Side-chain changes in a minibinder against GlpP

The target is the glycerol-3-phosphate responsive antiterminator GlpP from Sulfobacillus.

Target sequence: MPVIIQAIRDPNQWQDLSPSSPCWVFILGGTIDSVAESVARLQRWGCKVFVHVDMVKGLNGDFEGIRFFQEFAAPDGIITTHPYTITHAKKLGLAAIQRIFLLDSQSVESGIQQIAHVDADAVEVLPGLLPVLIRYLCQRIAKPLIAGGLITTTEHVAGALNAGAISVSTSSQRLWHQSWDRASLTAPHQSNQYQEG

Starting minibinder: MGIKEEFIEDIMKNEELKKIYEKARELNKAGKDDELIEYFEKIKKKDISLEHLVVLIMSIIEGVKVLKDYLLKLMQ

The two are predicted to dock like this:
């Protein structure tokens, strides 16, 4: 898992991406054709590409729509806010990320229950910039958590990872082009320098 | 401890945030939805962190539709 997942809203934005390794890209919009072209280009670069199917123009989130999209675009996985779309993707053997907006304490608690009952491979939670929220969720869910939304600074990234997020999704090109080392973003090193540096 | 209590605890540790919270609660209680959004727009322009702005919004938002819409727009 990368520290940064590069989130693009326009499929043609791939020219601005950092070719860091490992490379994961979230495509958060476009048309079926433009998304498929972008998936192919990014996979040739060696990236893992996930597509937010709720936001792809002309694509239905029903079983036949997801089956068509898997055949046509062949993404590495899909992102959706809808539990029924997760179910469709998993039936097809497609990796699926559940996207969850957390707006208040009720949505946090219902989100925890939804995460437990939906067969997603990982969850992306928004907003991602509050370490207290990320930590609260990581203590109560058993799935990998991706922090997304309103992440614009190195401190946001470090806070989310330190709180237990496995990765950070951001549309900030400045953050894409920085050098990231997961070990340096966690708790400070202690006295035994020979093992950790 | 629930997530709302953790947000409020963070707010109460900072005198500036506490004042903002109390003002926003007054506007909410008075039903002055437009003034509440205008107030948060003013706070957004000040030297307050985005983290603190979001904590303030999320701590008040229960039952406040305009704040939910405002927060969703911020996450665009």
């Amino acid at each position: 898992m990368p520290v940064i997942i590069q989130a693009i809203r326009d499929p043609n934005q791939w020219q601005d991406l950092s070719p860091s390794s490992p490379c994961w890209v979230f495509i958060l919009g476009g048309t079926i054709d433009s998304v498929a072209e972008s998936v192919a280009r990014l996979q040739r670069w060696g990236c893992k590409v996930f597509v937010h199917v709720d936001m792809v123009k002309g694509l239905n989130g029903d079983f036949e729509g997801i089956r068509f999209f898997q055949e046509f675009a062949a993404p590495d996985g899909i992102i959706t806010t809808h539990p029924y779309t997760i179910t469709h993707a998993k039936k097809l053997g497609l990796a699926a990320i559940q996207r969850i907006f957390l707006l208040d304490s009720q949505s946090v608690e219902s989100g925890i229950q939804q995460i437990a009952h939906v067969d997603a491979d990982a969850v992306e939670v928004l907003p991602g910039l509050l370490p207290v929220l990320i930590r609260y969720l990581c203590q109560r869910i058993a799935k990998p958590l991706i922090a997304g939304g309103l992440i614009t600074t190195t401190e946001h990234v470090a806070g989310a990872l330190n709180a237990g997020a496995i990765s950070v999704s951001t549309s900030s090109q400045r953050l894409w082009h920085q050098s990231w080392d997961r070990a340096s973003l966690t708790a400070p090193h202690q006295s035994n320098q020979y093992q950790e540096g | 401890m629930g997530i709302k209590e953790e947000f409020i605890e963070d707010i109460m540790k900072n005198e500036e945030l506490k004042k903002i919270y109390e003002k926003a609660r007054e506007l909410n209680k008075a039903g002055k939805d437009d003034e509440l959004i205008e107030y948060f727009e003013k706070i957004k322009k000040k030297d307050i962190s985005l983290e603190h702005l979001v904590v303030l919004i999320m701590s008040i938002i229960e039952g406040v539709k305009v704040l939910k819409d405002y927060l969703l727009k911020l996450m665009q």

All structures and binding outcomes here are computed predictions, with no affinity measurements behind them.

1. The first round makes I61M in the binder's helix 4, where isoleucine rests against target L103 and D104. Predicted binding is essentially unchanged, and the starting design remains the reference. Methionine reaches the same residues, suggesting that either hydrophobic shape serves here.

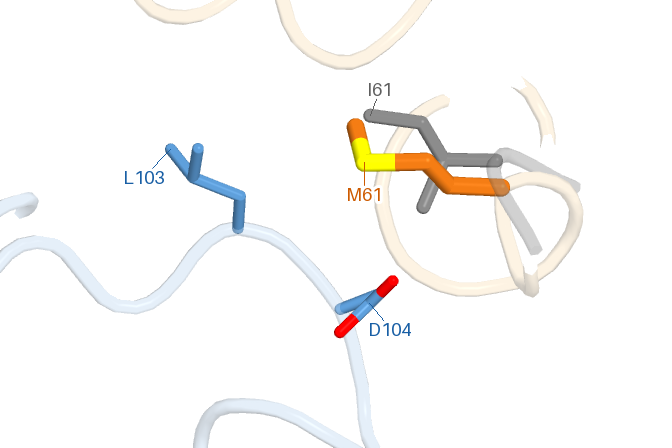
I61M beside target L103 and D104, with the old side chain in gray, the new one in orange and target residues in blue. Dashes in these pictures mark polar contacts in a single prediction; the text counts only contacts that most of the models share.

2. D33Y replaces a helix 3 aspartate that has no lasting contact with the target. The variant outperforms the reference in silico and takes its place. Tyrosine also stays off the target, but binder M58 gains target L102, and the backbone of binder G63 hydrogen-bonds to target D104, while binder I61 and E62 lose some packing. Any benefit is presumably indirect.

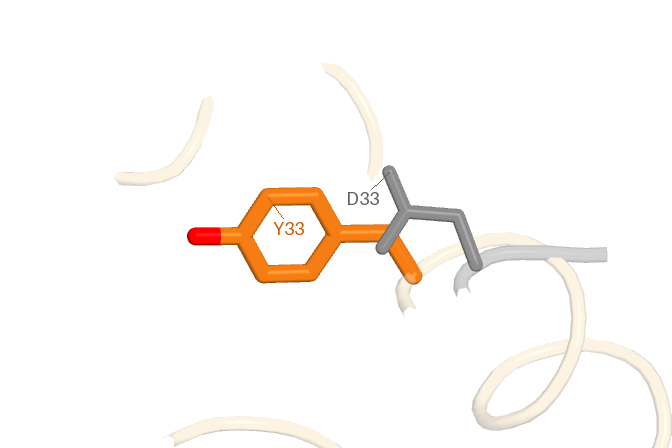
D33Y, with no target residue near enough to draw.

3. G2S alters a loop glycine that grazes target Y136. The design scores level with the reference and is set aside. Serine makes the same marginal contact.

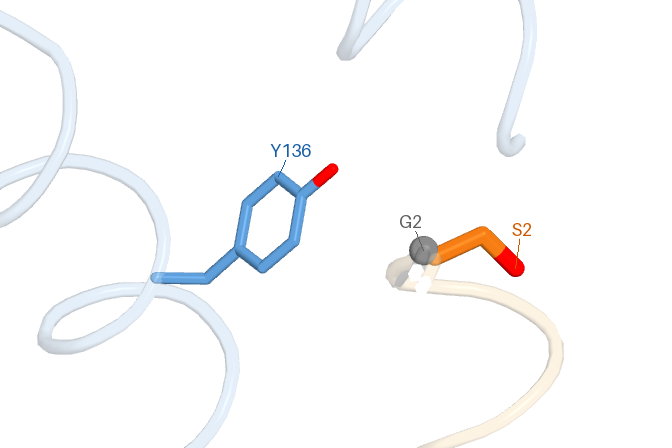
G2S beside target Y136.

4. I3D+E51L+L74Q changes three helices. In helix 1, I3 lies against target S105, V108, L133 and Y136. E51, in helix 4, meets target L129 and L130 and hydrogen-bonds to H156, while L74, in helix 5, brushes target L150. Predicted binding is far weaker, and the binder cannot be placed reliably. Putting a charge into the largely hydrophobic pocket around position 3 is a plausible cause, although that change is not isolated.

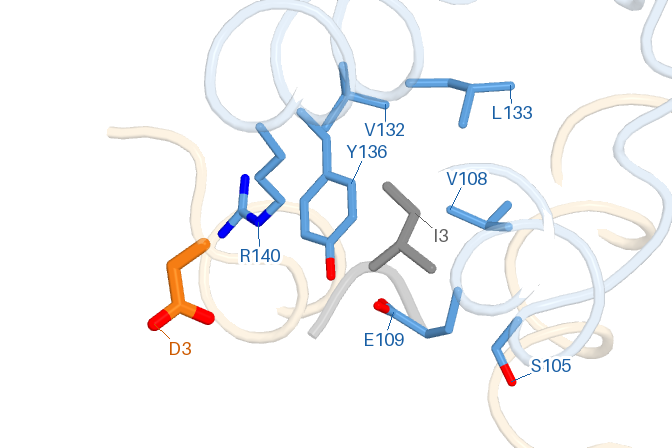
I3D, laid onto the earlier design's pose, with target residues including V108, L133 and Y136.

5. E51L+L72F pairs the same glutamate replacement with a larger side chain in helix 5, where L72 contacts target F101 and L103. The pair is predicted to impair binding severely. L51 leaves the interface, and F72 retains only F101. The binder shifts, bringing its H52 and L56 onto the target and withdrawing its L50. The lost hydrogen bond or the bulkier ring could be responsible.

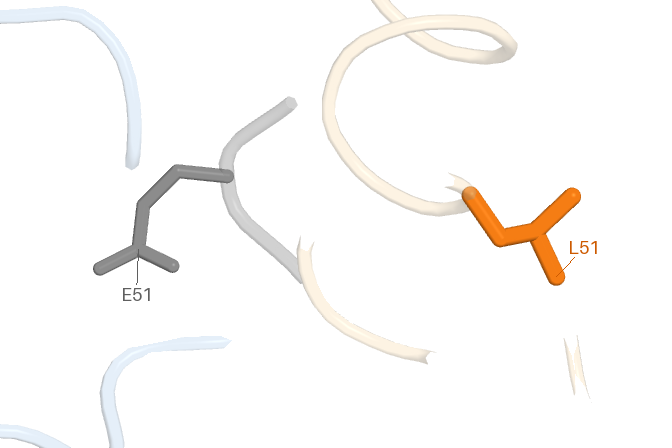
E51L, with the old binder laid onto the new pose and no target residue within drawing range.

6. I3L+L50T+V54L changes the pocket isoleucine and two helix 4 residues: L50, against target L129 and L150, and V54, against P127, L129 and L130. The variant scores far below the reference. L3 exchanges target S105 for V132, T50 only skims its former partners, and L54 loses L130. Binder M58 and M75 also lose contacts. A smaller, polar threonine and altered hydrophobic shapes may together spoil the fit.

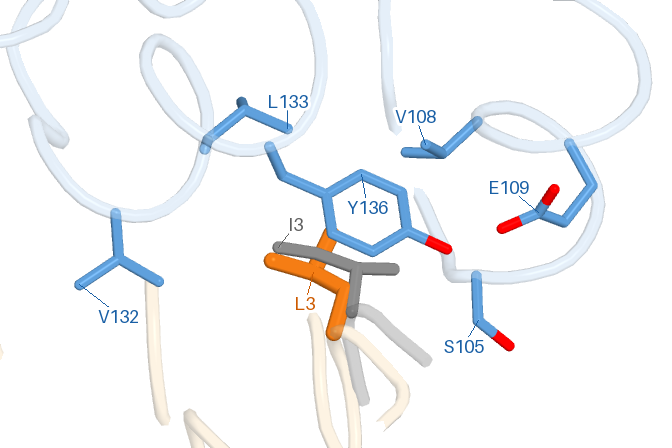
I3L among target S105, V108, E109, V132, L133 and Y136.

7. Q76M replaces the binder's last residue, which lightly touches target R9. No change in affinity is expected, and the reference stands. Methionine remains just as peripheral.

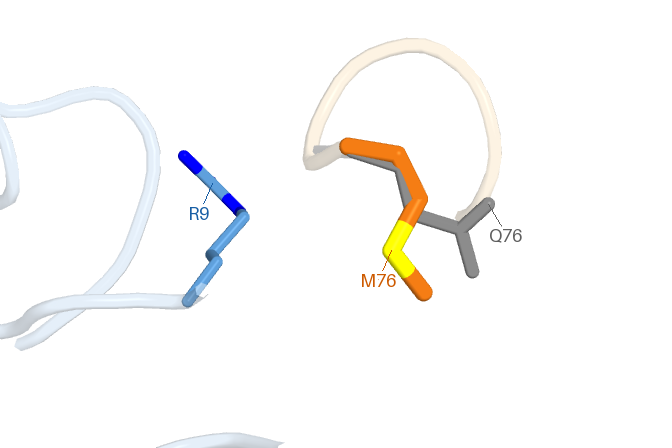
Q76M near target R9.

8. F7L removes a helix 1 aromatic ring that sits on target L130 and V132. In silico, the variant roughly matches the reference without replacing it. Leucine only brushes these residues and L133, while binder E6 moves from target V132 to Y136. The ring seems dispensable in this setting.

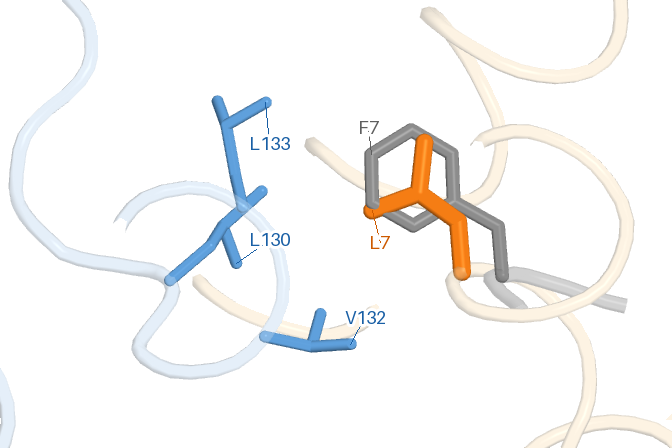
F7L with target L130, V132 and L133.

9. E51F+V54A enlarges the partner of target H156 and trims the valine lying on target P127, L129 and L130. The combination is expected to reduce affinity sharply. Neither new side chain holds a contact, and the binder shifts, again withdrawing L50. Alanine may be too short to cover this hydrophobic patch, but its effect cannot be separated from that of phenylalanine.

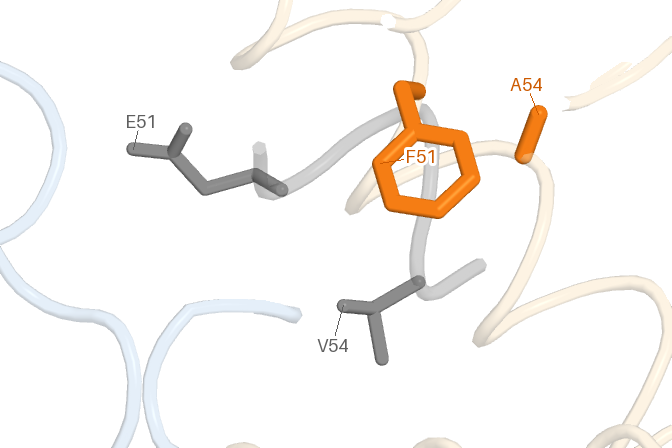
E51F+V54A, with the old binder laid onto the new pose and no target residue close enough to show.

10. F7L+D34K revisits the ring on target L130 and V132 and reverses a helix 3 charge away from the interface. Predicted binding is about the same, so neither change is kept. L7 grazes only V132, and K34 stays clear of the target. Binder K68 loses its salt bridge to target D104 at no evident net cost.

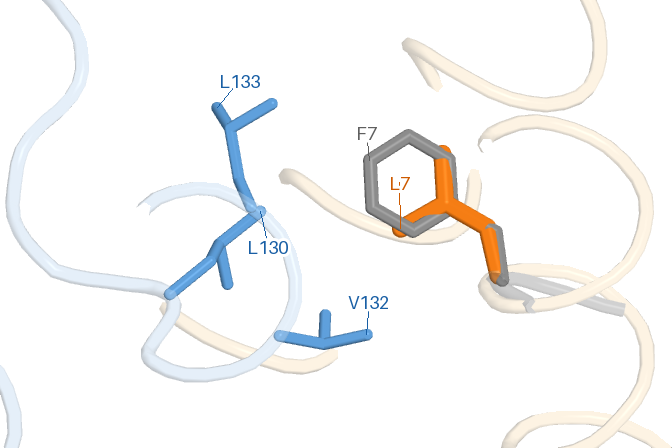
F7L shown against target L130, V132 and L133.

11. E6L+D10E changes two acidic residues in helix 1, of which E6 contacts target V132 and D10 only skims it. Predicted binding is stronger, and this design, still carrying D33Y, becomes the reference. L6 spans V132 and Y136, and E10 now lies firmly against V132, although binder K68 loses its salt bridge. Leucine probably suits this nonpolar surface better than a carboxylate, and glutamate has more reach than aspartate. Either or both may account for the gain.

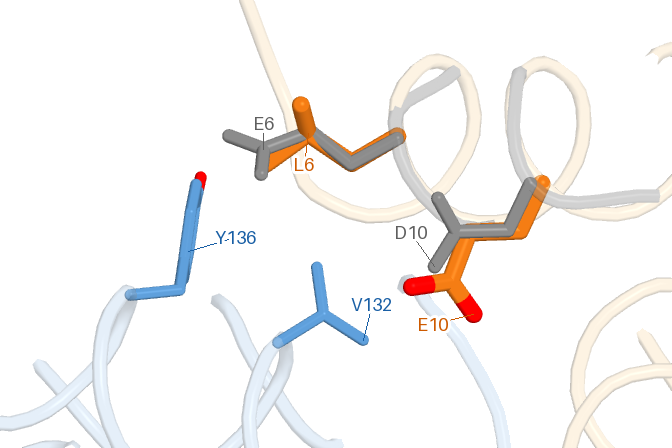
E6L+D10E beside target V132 and Y136.

12. L6V+E62F+L71I shortens the leucine on target V132 and Y136, replaces a helix 4 glutamate grazing target D104, and reshapes a helix 5 leucine on target L103. The variant underperforms in silico. V6 keeps only Y136, F62 makes no lasting contact, and I71 retains L103. Binder K68 regains its salt bridge, but binder G63 loses its hydrogen bond and V54 leaves target L129. Valine's shorter reach may contribute to the decline.

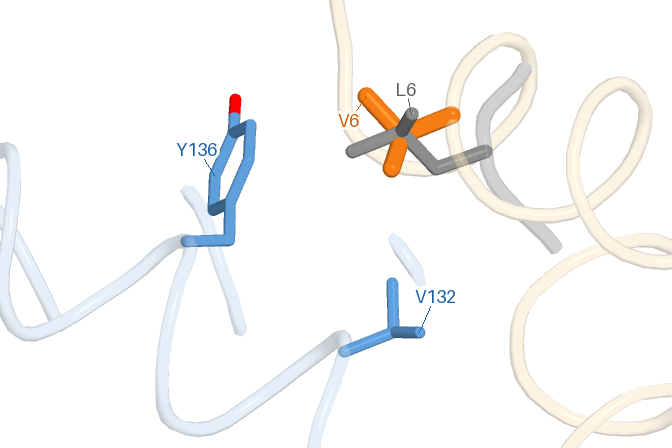
L6V with target V132 and Y136.

13. E51G+M58L+L72I alters the glutamate on target L129 and H156, the helix 4 methionine on target L102, L103 and P127, and the leucine on target F101 and L103. Predicted binding is much weaker. The binder shifts, G51 and L58 sit off the target, and I72 loses F101. Poorer coverage of the hydrophobic surface around L103 is one possible explanation.

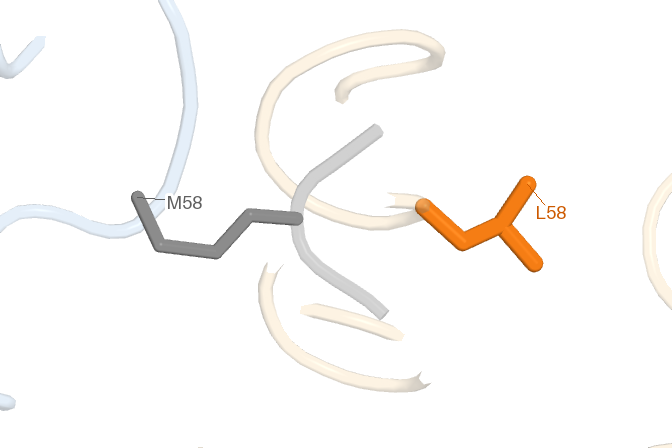
M58L, with the old binder laid onto the new pose and no target residue near enough to draw.

14. I57S puts a small polar residue in place of a helix 4 isoleucine with no regular target contact. It scores below the reference. Serine makes no contact either, yet binder F7 and V55 both lose target L130. In this arrangement, isoleucine may help support the residues that do reach the target.

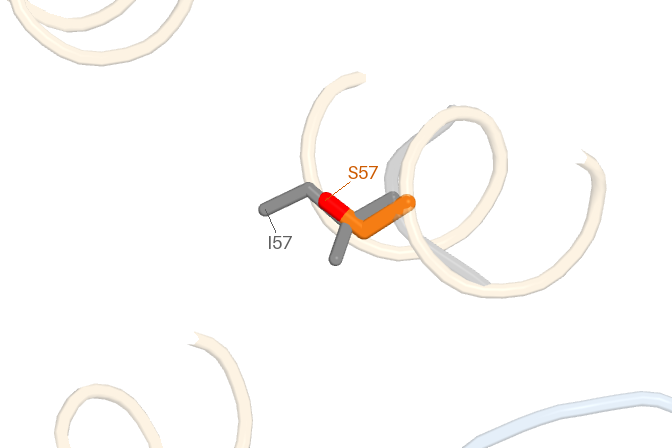
I57S, with no target residue within drawing range.

15. V54I+L72G enlarges the valine on target P127, L129 and L130 and removes the side chain on target F101 and L103. A large loss of affinity is predicted. I54 keeps only L130, and G72 scarcely reaches L103, which binder M75 now contacts. Glycine probably leaves a gap and may weaken helix 5, while isoleucine may fit poorly.

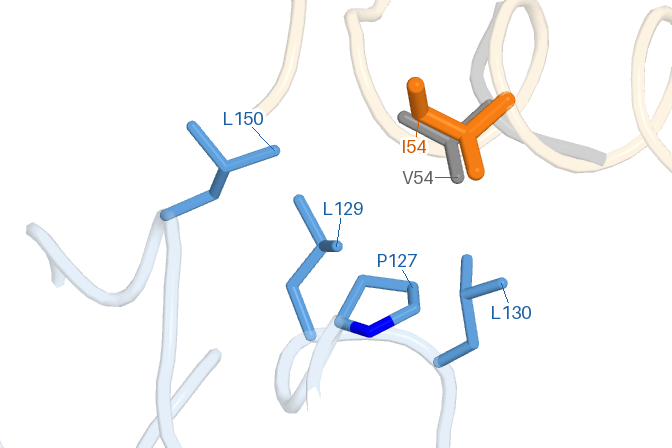
V54I with target P127, L129, L130 and L150.

16. E51A+G63P+Q76H changes the partner of target L129 and H156, the loop glycine whose backbone bonds to target D104, and the terminal residue near target R9. The design underperforms by a wide margin in silico. The binder shifts and A51 loses contact, while H76 stays marginal. P63 touches D104 without the hydrogen bond. Proline lacks a backbone NH and restricts the loop, which may explain part of the loss.

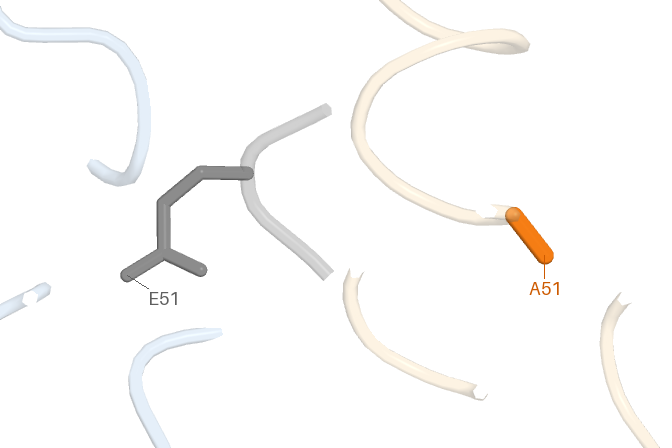
E51A, with the old binder laid onto the new pose and no target residue close enough to show.

17. K45E+E51G reverses a helix 3 charge away from the target and again removes the side chain bonded to target H156. Predicted binding is comparable to that of the reference, which is retained. Neither new residue touches the target, and the binder shifts so that its H52, L53 and L56 make contact. The H156 bond therefore appears replaceable, and its loss alone may not explain the earlier declines.

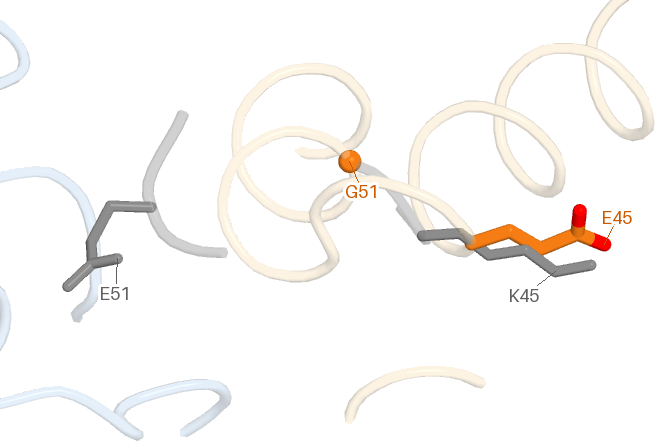
K45E+E51G, with the old binder laid onto the new pose and no target residue near enough to draw.

18. S49A+L53A+I57S changes three helix 4 residues, none in sustained contact with the target. The combination is predicted to improve binding and becomes the reference. In a shifted pose, A49 grazes target L129, T153 and H156, A53 grazes L129 and L130, and S57 grazes L130. Binder H52 meets target L150 and binder L56 covers P127 and L130, while binder L50 withdraws and L6 loses target V132. Small side chains may let this helix face approach the target. Since I57S alone scores lower, its effect evidently depends on context.

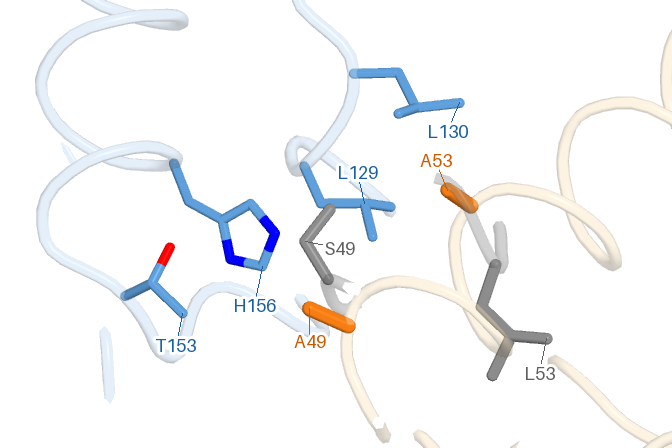
S49A and L53A, with the old binder laid onto the new pose, near target L129, L130, T153 and H156.

The best design overall carries E6L+D10E+D33Y+S49A+L53A+I57S. It scores far above the starting design and has a confidently predicted interface.

Final sequence: MGIKELFIEEIMKNEELKKIYEKARELNKAGKYDELIEYFEKIKKKDIALEHAVVLSMSIIEGVKVLKDYLLKLMQ

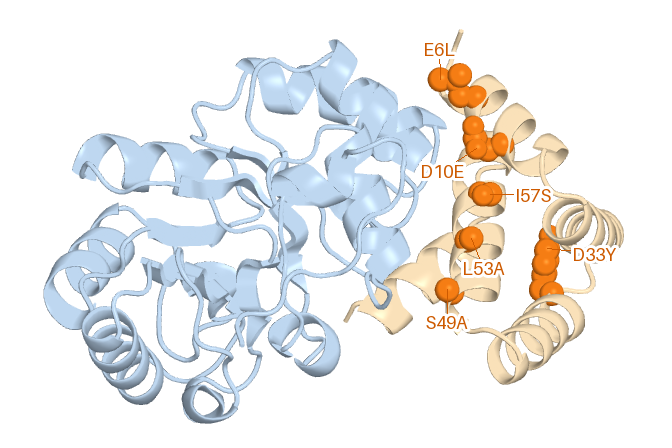
The final complex, with the target in pale blue, the binder in pale orange and side chains that differ from the start as orange spheres.

The predictions favor broad hydrophobic coverage of this target. In helix 1, binder I3 fills the pocket at target V108, L133 and Y136, L6 rests on Y136, F7 covers L130, V132 and L133, and the long side chain of E10 reaches V132. In helix 4, binder H52 meets target L150, L56 covers P127 and L130, and I60 lies on L103 and D104, with small residues at 49, 53 and 57 favored as a set. Helix 5 supplies leucines at 71 and 72 for target L103, with L72 also on F101, and M75 for F101, L126, P127 and L150.

Polar contacts gather at target L103 to S105. Binder S59 and the backbone of I60 hydrogen-bond to the target's backbone there, and binder K68 pairs with D104, although that salt bridge appears optional. The models argue against a charge at binder position 3, proline at 63, replacing V54 or L72, and introducing S57 alone. Apart from the last, these cautions come from combined changes, and those at 54 and 63 reflect contacts in the earlier pose.